# Reading a binding site one mutation at a time: a minibinder against a MarR-type protein

An arginine near the far end of the target chain makes a good landmark for this site. It is a positive charge beside a largely greasy surface, and the starting binder meets it with two acidic side chains. The target is the HTH marR-type domain-containing protein from Paracoccus marcusii; MarR-family proteins are typically transcription regulators that bind DNA.

Target sequence: MKQLGFTLGGAIRNFQQARRTKQQAEAETLERLAIRAGLNPATAATLALNLVTTPRLEQEPFIMMTASQNAAVVRWLRQHSKRPQAALALWAELFTAVHPTTGEIMLSRAELAERVAIDAKNVSSIMTELVSINAITRQRAGRRMRYFMNPNVATHIASPEARAKVREEAGPLLRIMEGGKA

The landmark is target R163, with target R167 close by. Around them lie target loop residues L57, F62, M64 and M65, and helix residues such as L88 and A92.

The binder is a 69-residue minibinder.

Starting binder sequence: SELTRRIDVPFEGYTFIVYIIFDLDEPDIGNMLRNADLVIRPKEPVPNEPLMINFVGERVAEFLEKLAQ

The predicted pose of the binder on its target:
Amino acid sequence: MKQLGFTLGGAIRNFQQARRTKQQAEAETLERLAIRAGLNPATAATLALNLVTTPRLEQEPFIMMTASQNAAVVRWLRQHSKRPQAALALWAELFTAVHPTTGEIMLSRAELAERVAIDAKNVSSIMTELVSINAITRQRAGRRMRYFMNPNVATHIASPEARAKVREEAGPLLRIMEGGKA
Amino acid sequence: SELTRRIDVPFEGYTFIVYIIFDLDEPDIGNMLRNADLVIRPKEPVPNEPLMINFVGERVAEFLEKLAQ
């Protein structure tokens, strides 16, 4: 990971030479916060520089997770799931099954059960736990249930505007806000 | 408006590429850090890839939370 054109090895000199920009001001803010969080100054400056200089995000298929929201789901499952180890495995597997346009979980209960090596009724139980905190949502479609990943937790949507709209409509994680005490 | 940055994260003997995406329109720096989006890929083939990616995401989230405090 090397950032060309702006090296950290003379951070004060480089900031004085470079025209101050919005990104550089934000990098300075991140550097200050990192130092307050306990990182040594050289490590904080390196992190802040790497956070400012943008590599082009590749045009490959991707899934985007919200750092805090995914970590909150993981922590909640460890503490509150009836089957924490299976639930963590299932949760991770769901990320591989999210439809790129709609957010629908495209694997059936039986397919998920096979991939995680658990009974299908345990898949249903864990999916119900995930629905209970709004990590996924479910809709009845005739005689079957369809599940959707909450885009506040994970999404394929690349457009910031489209992503923000679906996130607002999906709502925040539940129970984690109420039961964040463990 | 978004700011995307890449870091390389070592985990379990492998290296993961993490793209961190910040919402520059968020006025609270702490919330900008906590609510950042992550795109994570292994640099090489890894065992149990979905689970490893999720744990790397959790590790990055912990780092961002410390920065936000």

In the starting model, binder E2 and D37 form salt bridges with target R163. Binder strand 3 pairs with the target loop around M65, and binder helix 2 lies against target helices. Each trial below changes the reference, meaning the best design so far, and a mutation is carried forward only if it improves on that reference. Every structure and every gain, loss or null result here is a computed estimate, not a measurement, and whether any of these designs really binds is unknown.

## 1. T4Y + Y19L + L38V

Q: On the binder's strands, T4 brushes target T54 and P55, Y19 packs on target L57, and L38 packs on target M65 and A67 while its backbone pairs with M65. If you tried T4Y + Y19L + L38V, what outcome for predicted binding would you anticipate?

A: A large decline, so the reference stays. Y4 and L19 both pack on target L57, and V38 keeps its old contacts. What disappears is nearby: the hydrogen bonds from binder R34 and N35 to target S68. Losing those polar anchors may be part of the cost, but the trial cannot say which mutation is responsible.

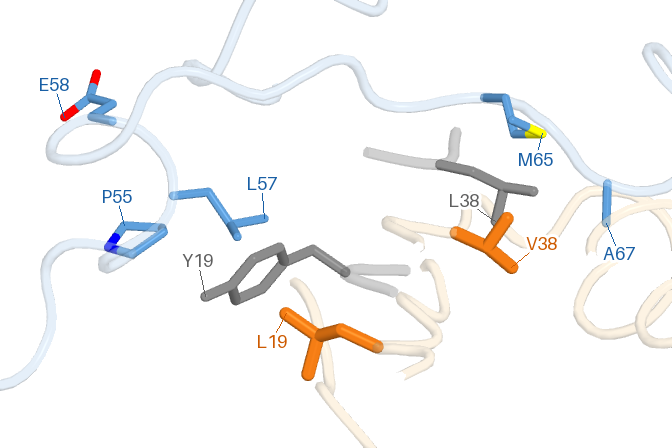
Close-up of Y19L and L38V beside target P55, L57, E58, M65 and A67, with the old side chains gray, the new ones orange and the target's residues blue. Only one of the repeated predictions is pictured each time, with dashes for its possible hydrogen bonds; the discussion ignores those that don't recur across predictions.

## 2. T4N + L51F + F63W

Q: Binder T4 brushes target T54 and P55. On binder helix 2, L51 packs on target L88 and A92, and F63 packs on target L39. If the T4N + L51F + F63W variant were made, would it be expected to lose grip on the target?

A: Yes, its predicted grip would loosen greatly, and the reference is unchanged. N4 reaches target L57, but F51 now packs on target A89 instead of L88 and A92, and W63 finds no lasting contact. The larger rings may fit this helix surface poorly, though the three mutations are not separated.

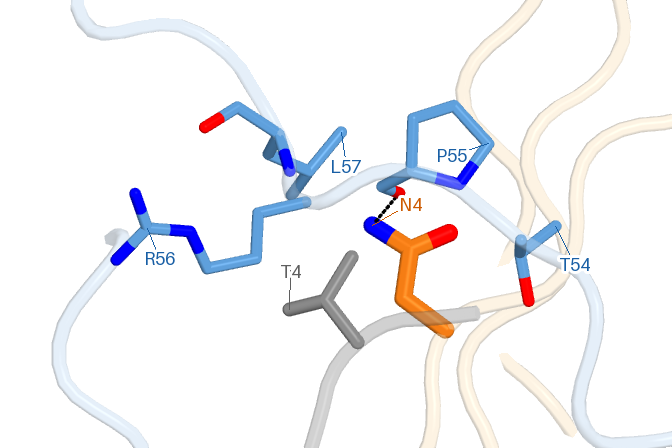
Close-up of T4N beside target T54, P55, R56 and L57.

## 3. I7V + D37E + V39L

Q: Binder I7 lightly touches target L47. D37 packs on target M64, hydrogen-bonds to T66 and forms salt bridges with R163 and R167. V39 packs on target F62 and M64. Can I7V + D37E + V39L be regarded as beneficial for predicted engagement of the target?

A: No, it is predicted to be strongly detrimental, and the reference holds. The model no longer settles on a reliable binding arrangement, so no new contacts can be read. D37E keeps the negative charge, so lost charge is not the explanation; extra side-chain length at 37 or 39 might be, but the combination leaves that open.

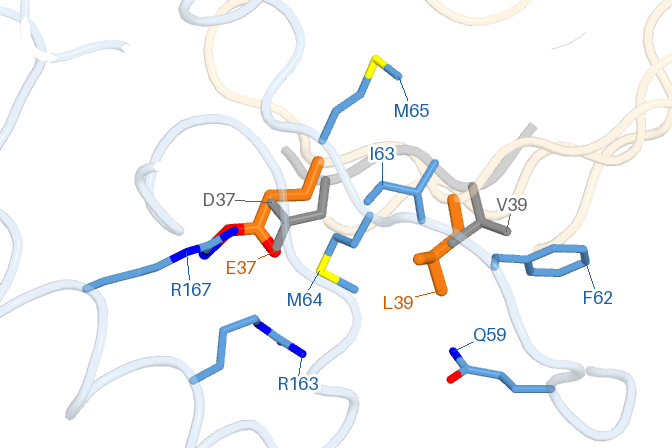
Close-up of D37E and V39L beside target Q59, F62, I63, M64, M65, R163 and R167.

## 4. R34K

Q: At the end of binder helix 1, R34 uses its backbone, not its side chain, to hydrogen-bond with target S68. In which direction does R34K push predicted binding?

A: Downward, and by a large margin, so R34 stays in the reference. No trustworthy placement of the variant emerges. The listed contacts don't explain this: lysine keeps the positive charge and has the same backbone.

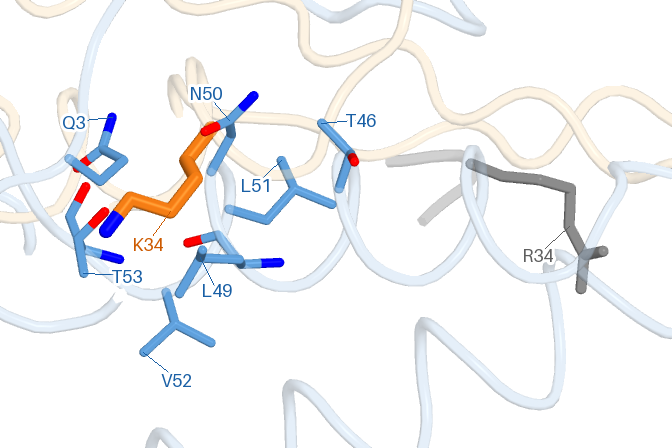
Close-up of R34K, laid onto the earlier design's pose, beside target Q3, T46, L49, N50, L51, V52 and T53.

## 5. R5S + Y19K + A61T

Q: The side chain of binder R5 hydrogen-bonds to the backbone of target L51 and packs on that residue. Y19 packs on target L57, and A61 packs on target A67. If you tried R5S + Y19K + A61T, what outcome would you anticipate for predicted binding?

A: A steep decline, and the reference is kept. The predicted complex is too uncertain to assign new contacts. Serine is much shorter than arginine, and lysine replaces an aromatic ring with a charge beside a leucine; either could hurt, but neither is isolated here.

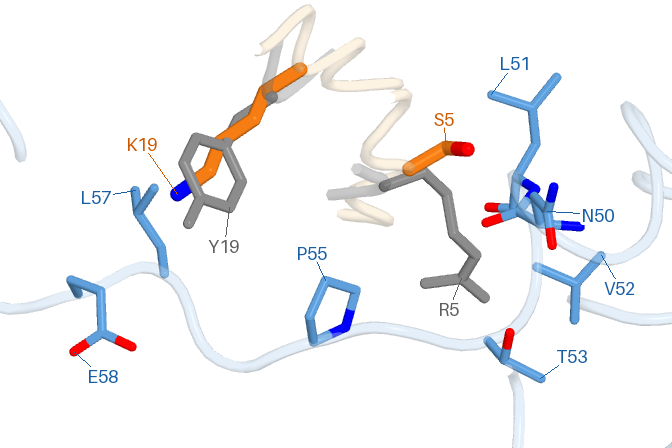
Close-up of R5S and Y19K, laid onto the earlier design's pose, beside target N50, L51, V52, T53, P55, L57 and E58.

## 6. L3E

Q: Binder L3, near the start of strand 1, only grazes target L51 and V52. If the L3E variant were made, would it be predicted to lose grip on the target?

A: No, its predicted grip stays about the same, and the mutation is not carried forward. E3 turns up against target Q23, a polar neighbor for a polar side chain. The likely reason for the small effect is that L3 had little contact to lose.

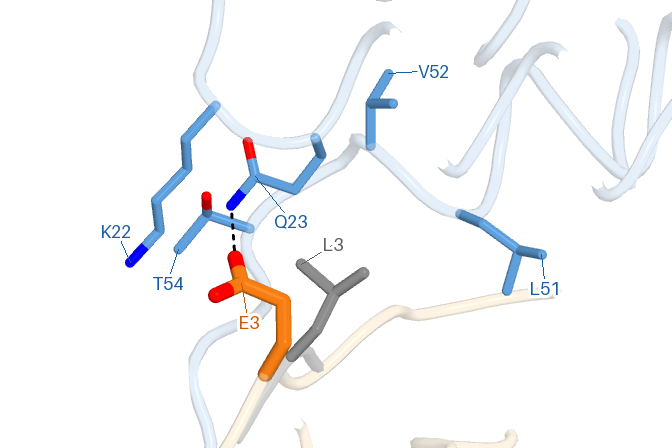
Close-up of L3E beside target K22, Q23, L51, V52 and T54.

## 7. I7T + I21T + L67F

Q: Binder I7 lightly touches target L47, I21 packs on target M64, and L67, late in helix 2, packs on target A37. Can I7T + I21T + L67F be regarded as beneficial for predicted engagement?

A: No, it is predicted to be highly detrimental, and the reference stands. The binder adopts a different placement, and none of the three new side chains holds a lasting contact. Threonine is more polar than isoleucine and so perhaps less suited to target M64, but the loss belongs to the set.

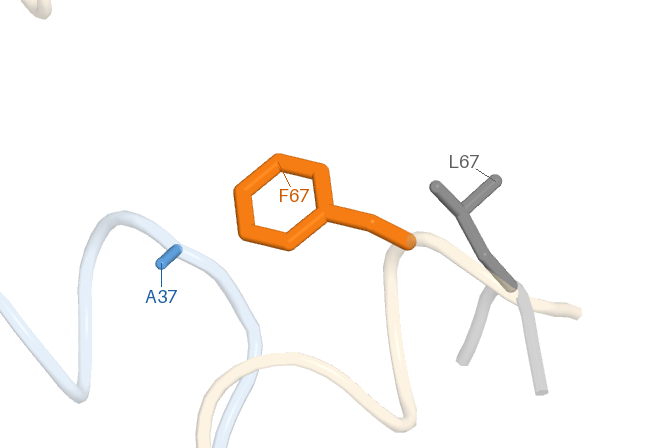
Close-up of L67F beside target A37, with the old binder laid onto the new pose.

## 8. R5M + L38F + V39T

Q: Binder R5 hydrogen-bonds through its side chain to the backbone of target L51. L38 packs on target M65 and A67 and pairs with M65 through its backbone, while V39 packs on target F62 and M64. In which direction does R5M + L38F + V39T push predicted binding?

A: Sharply downward, leaving the reference as it was. The model gives no dependable complex from which to read replacement contacts. Methionine cannot replace arginine's charge or its hydrogen bond, which is one plausible cost among three untested separately.

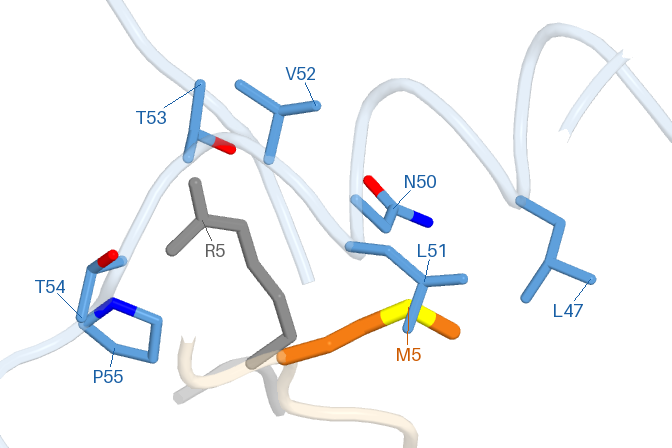
Close-up of R5M, laid onto the earlier design's pose, beside target L47, N50, L51, V52, T53, T54 and P55.

## 9. E58V

Q: On binder helix 2, E58 packs on target V74 and forms a salt bridge with target R78. If you tried E58V, what outcome for predicted binding would you anticipate?

A: A large decline, and E58 remains in the reference. The variant's placement is unclear, so its contacts are unknown. Valine might suit target V74, but it cannot pair with the charge on target R78, and that loss is the likeliest reason.

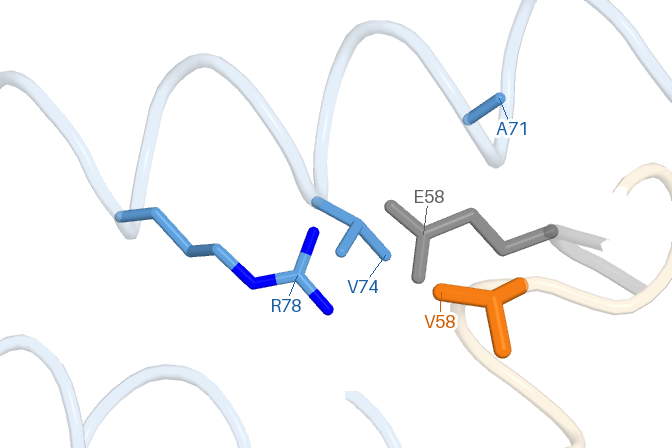
Close-up of E58V, laid onto the earlier design's pose, beside target A71, V74 and R78.

## 10. E2K

Q: Binder E2, on strand 1, packs on target P160 and forms a salt bridge with target R163. If the E2K variant were made, would it be predicted to lose grip on the target?

A: Yes, its predicted grip would loosen badly, and the reference keeps E2. No firm arrangement survives in the model. Lysine would put a positive charge where a negative one had met target R163, so repulsion is a reasonable inference.

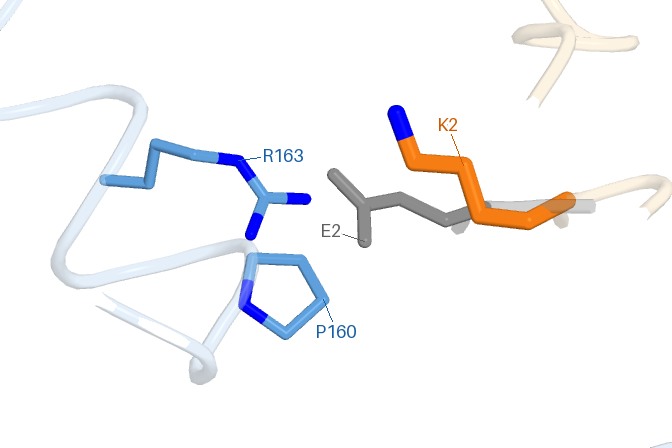
Close-up of E2K beside target P160 and R163.

## 11. Y19I

Q: Binder Y19 packs on target L57. Can Y19I, made alone, be regarded as beneficial for predicted engagement?

A: No, it is predicted to be strongly detrimental, so Y19 stays. The variant has no well-defined placement. Isoleucine is greasy too, which suggests that hydrophobicity alone is not enough here and that the larger aromatic ring matters.

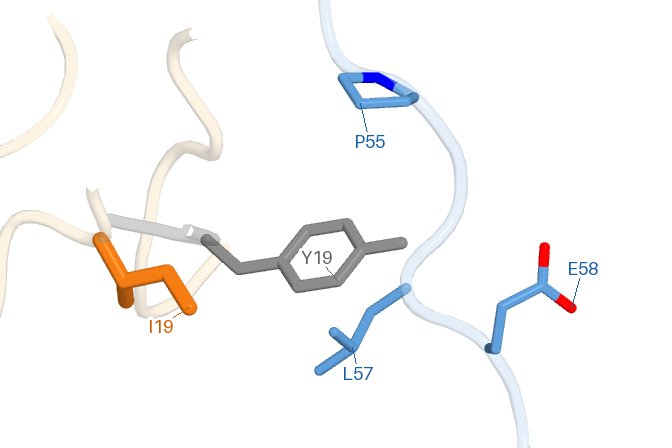
Close-up of Y19I, laid onto the earlier design's pose, beside target P55, L57 and E58.

## 12. K66E

Q: Binder K66, near the end of helix 2, has no lasting contact with the target. In which direction does K66E push predicted binding?

A: Upward, by a clear step, and K66E joins the reference. E66 makes no lasting target contact either, so the contacts don't explain the gain. The mutation does reverse a charge, but how that helps is not visible.

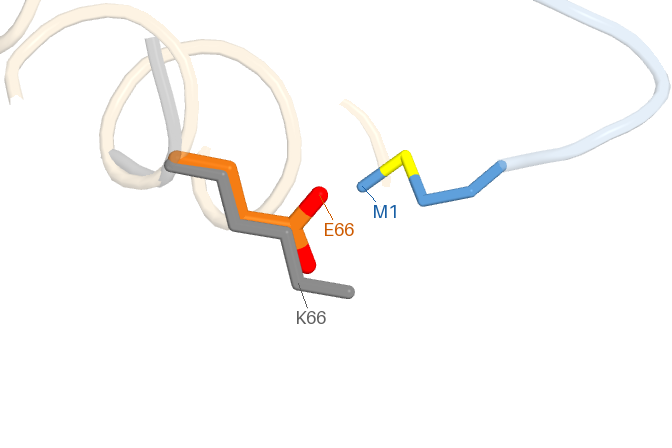
Close-up of K66E beside target M1, with the old binder laid onto the new pose.

## 13. L3E

Q: In the new reference, binder L3 packs on target L51. If you tried L3E against this background, what outcome for predicted binding would you anticipate?

A: A decline, plain but not drastic, so L3 is retained. The binder shifts: E3 lands on target F15, binder L33 gains packing on target I12, and binder N35 loses its hydrogen bond to target S68. A charged side chain is a poor replacement for leucine against target L51, which may have prompted the shift.

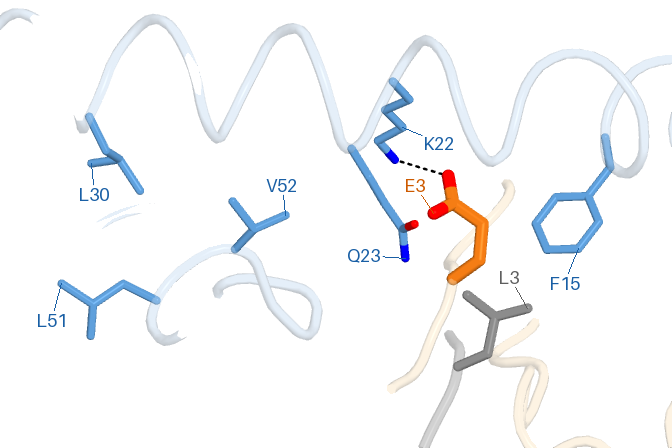
Close-up of L3E beside target F15, K22, Q23, L30, L51 and V52.

## 14. L3E + G57A + R59K

Q: Binder L3 packs on target L51, G57 on helix 2 only skims target M65, and R59 has no lasting contact. If the L3E + G57A + R59K variant were made, would it be predicted to lose grip on the target?

A: No, its predicted grip would tighten clearly, and all three mutations enter the reference. A57 now packs on target M65, while E3 and K59 hold no lasting contact and binder L38 gives up its packing on M65. L3E alone hurt this same background, so the gain depends on its companions. Alanine's small nonpolar side chain may help at M65, but G57A and R59K are not separated.

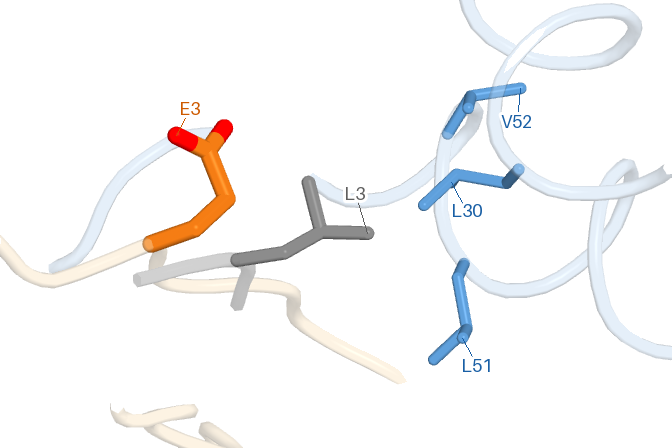
Close-up of L3E beside target L30, L51 and V52.

## 15. N54M + A61L + E66A

Q: On binder helix 2, N54 hydrogen-bonds to target N70, A61 packs on target A67, and E66 has no lasting contact. Can N54M + A61L + E66A be regarded as beneficial for predicted engagement?

A: No, it is predicted to be detrimental, a plain loss, and the reference is unchanged. Yet packing increases: M54 touches target V74, L88, W91 and A92, and L61 touches A67 and S68. The missing hydrogen bond to target N70 may outweigh that, though removing E66's charge could also contribute.

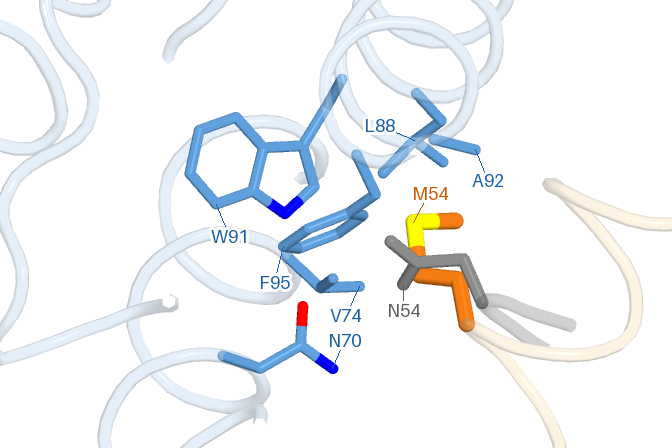
Close-up of N54M beside target N70, V74, L88, W91, A92 and F95.

## 16. R6Y + A61R + F63Q

Q: Binder R6 brushes target T54 and P55, A61 packs on target A67, and F63 packs, in this reference, on target L4. In which direction does R6Y + A61R + F63Q push predicted binding?

A: Steeply downward, and none of the three is adopted. The predicted complex is too unsettled to show what the new residues touch. Bulky, charged arginine is an unlikely match for the small alanine at target 67, but the blame cannot be assigned.

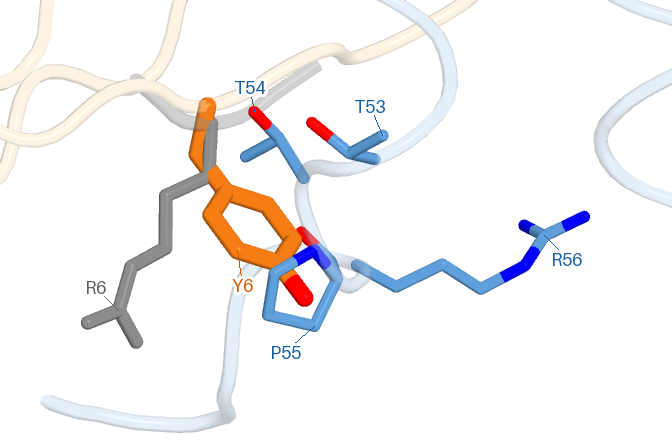
Close-up of R6Y, laid onto the earlier design's pose, beside target T53, T54, P55 and R56.

## 17. E2R

Q: Binder E2 packs on target P160 and forms a salt bridge with target R163. If you tried E2R, what outcome for predicted binding would you anticipate?

A: A large decline, so E2 stays. The binder shifts, and R2 sits with its positive charge close to that of target R163. Like charges repel, which fits the result and agrees with E2K.

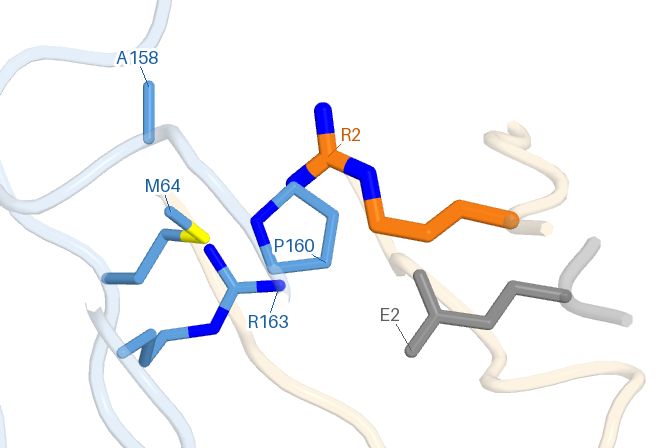
Close-up of E2R beside target M64, A158, P160 and R163.

## The best design and what this target wants

The overall best design is the reference from trial 14, carrying L3E, G57A, R59K and K66E. It is predicted to bind far better than the start.

Final binder sequence: SEETRRIDVPFEGYTFIVYIIFDLDEPDIGNMLRNADLVIRPKEPVPNEPLMINFVAEKVAEFLEELAQ

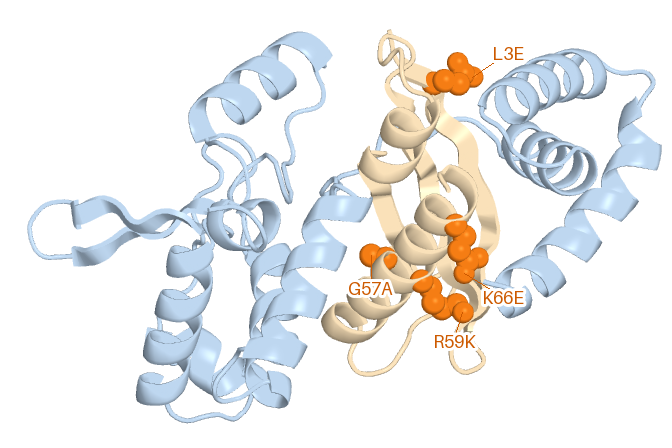
The whole final complex, with the target pale blue, the binder pale orange, and the side chains that differ from the start shown as orange spheres.

The predictions favor matching the target's charges first. Binder position 2 wants an acid facing target R163; both lysine and arginine fail there. Position 58 favors glutamate opposite target R78, and valine fails. Aspartate at 37 serves target R163 and R167, but its longer cousin was tried only in company.

Position 19 favors tyrosine over target L57: isoleucine fails alone, and leucine and lysine fail within combinations. R34 is also worth keeping, although its contacts don't show why.

Along binder strand 3, L38 and V39 cover target M65, A67, F62 and M64, and every set that altered them lost. On helix 2, small A61 beside target A67 and N54 paired with target N70 look worth preserving, with the same doubt, since their replacements were never tested singly.

Two cautions remain. More packing does not guarantee a better prediction, as trial 15 shows. And context matters: L3E is neutral, harmful or part of a gain depending on what surrounds it, while K66E helps without touching the target at all.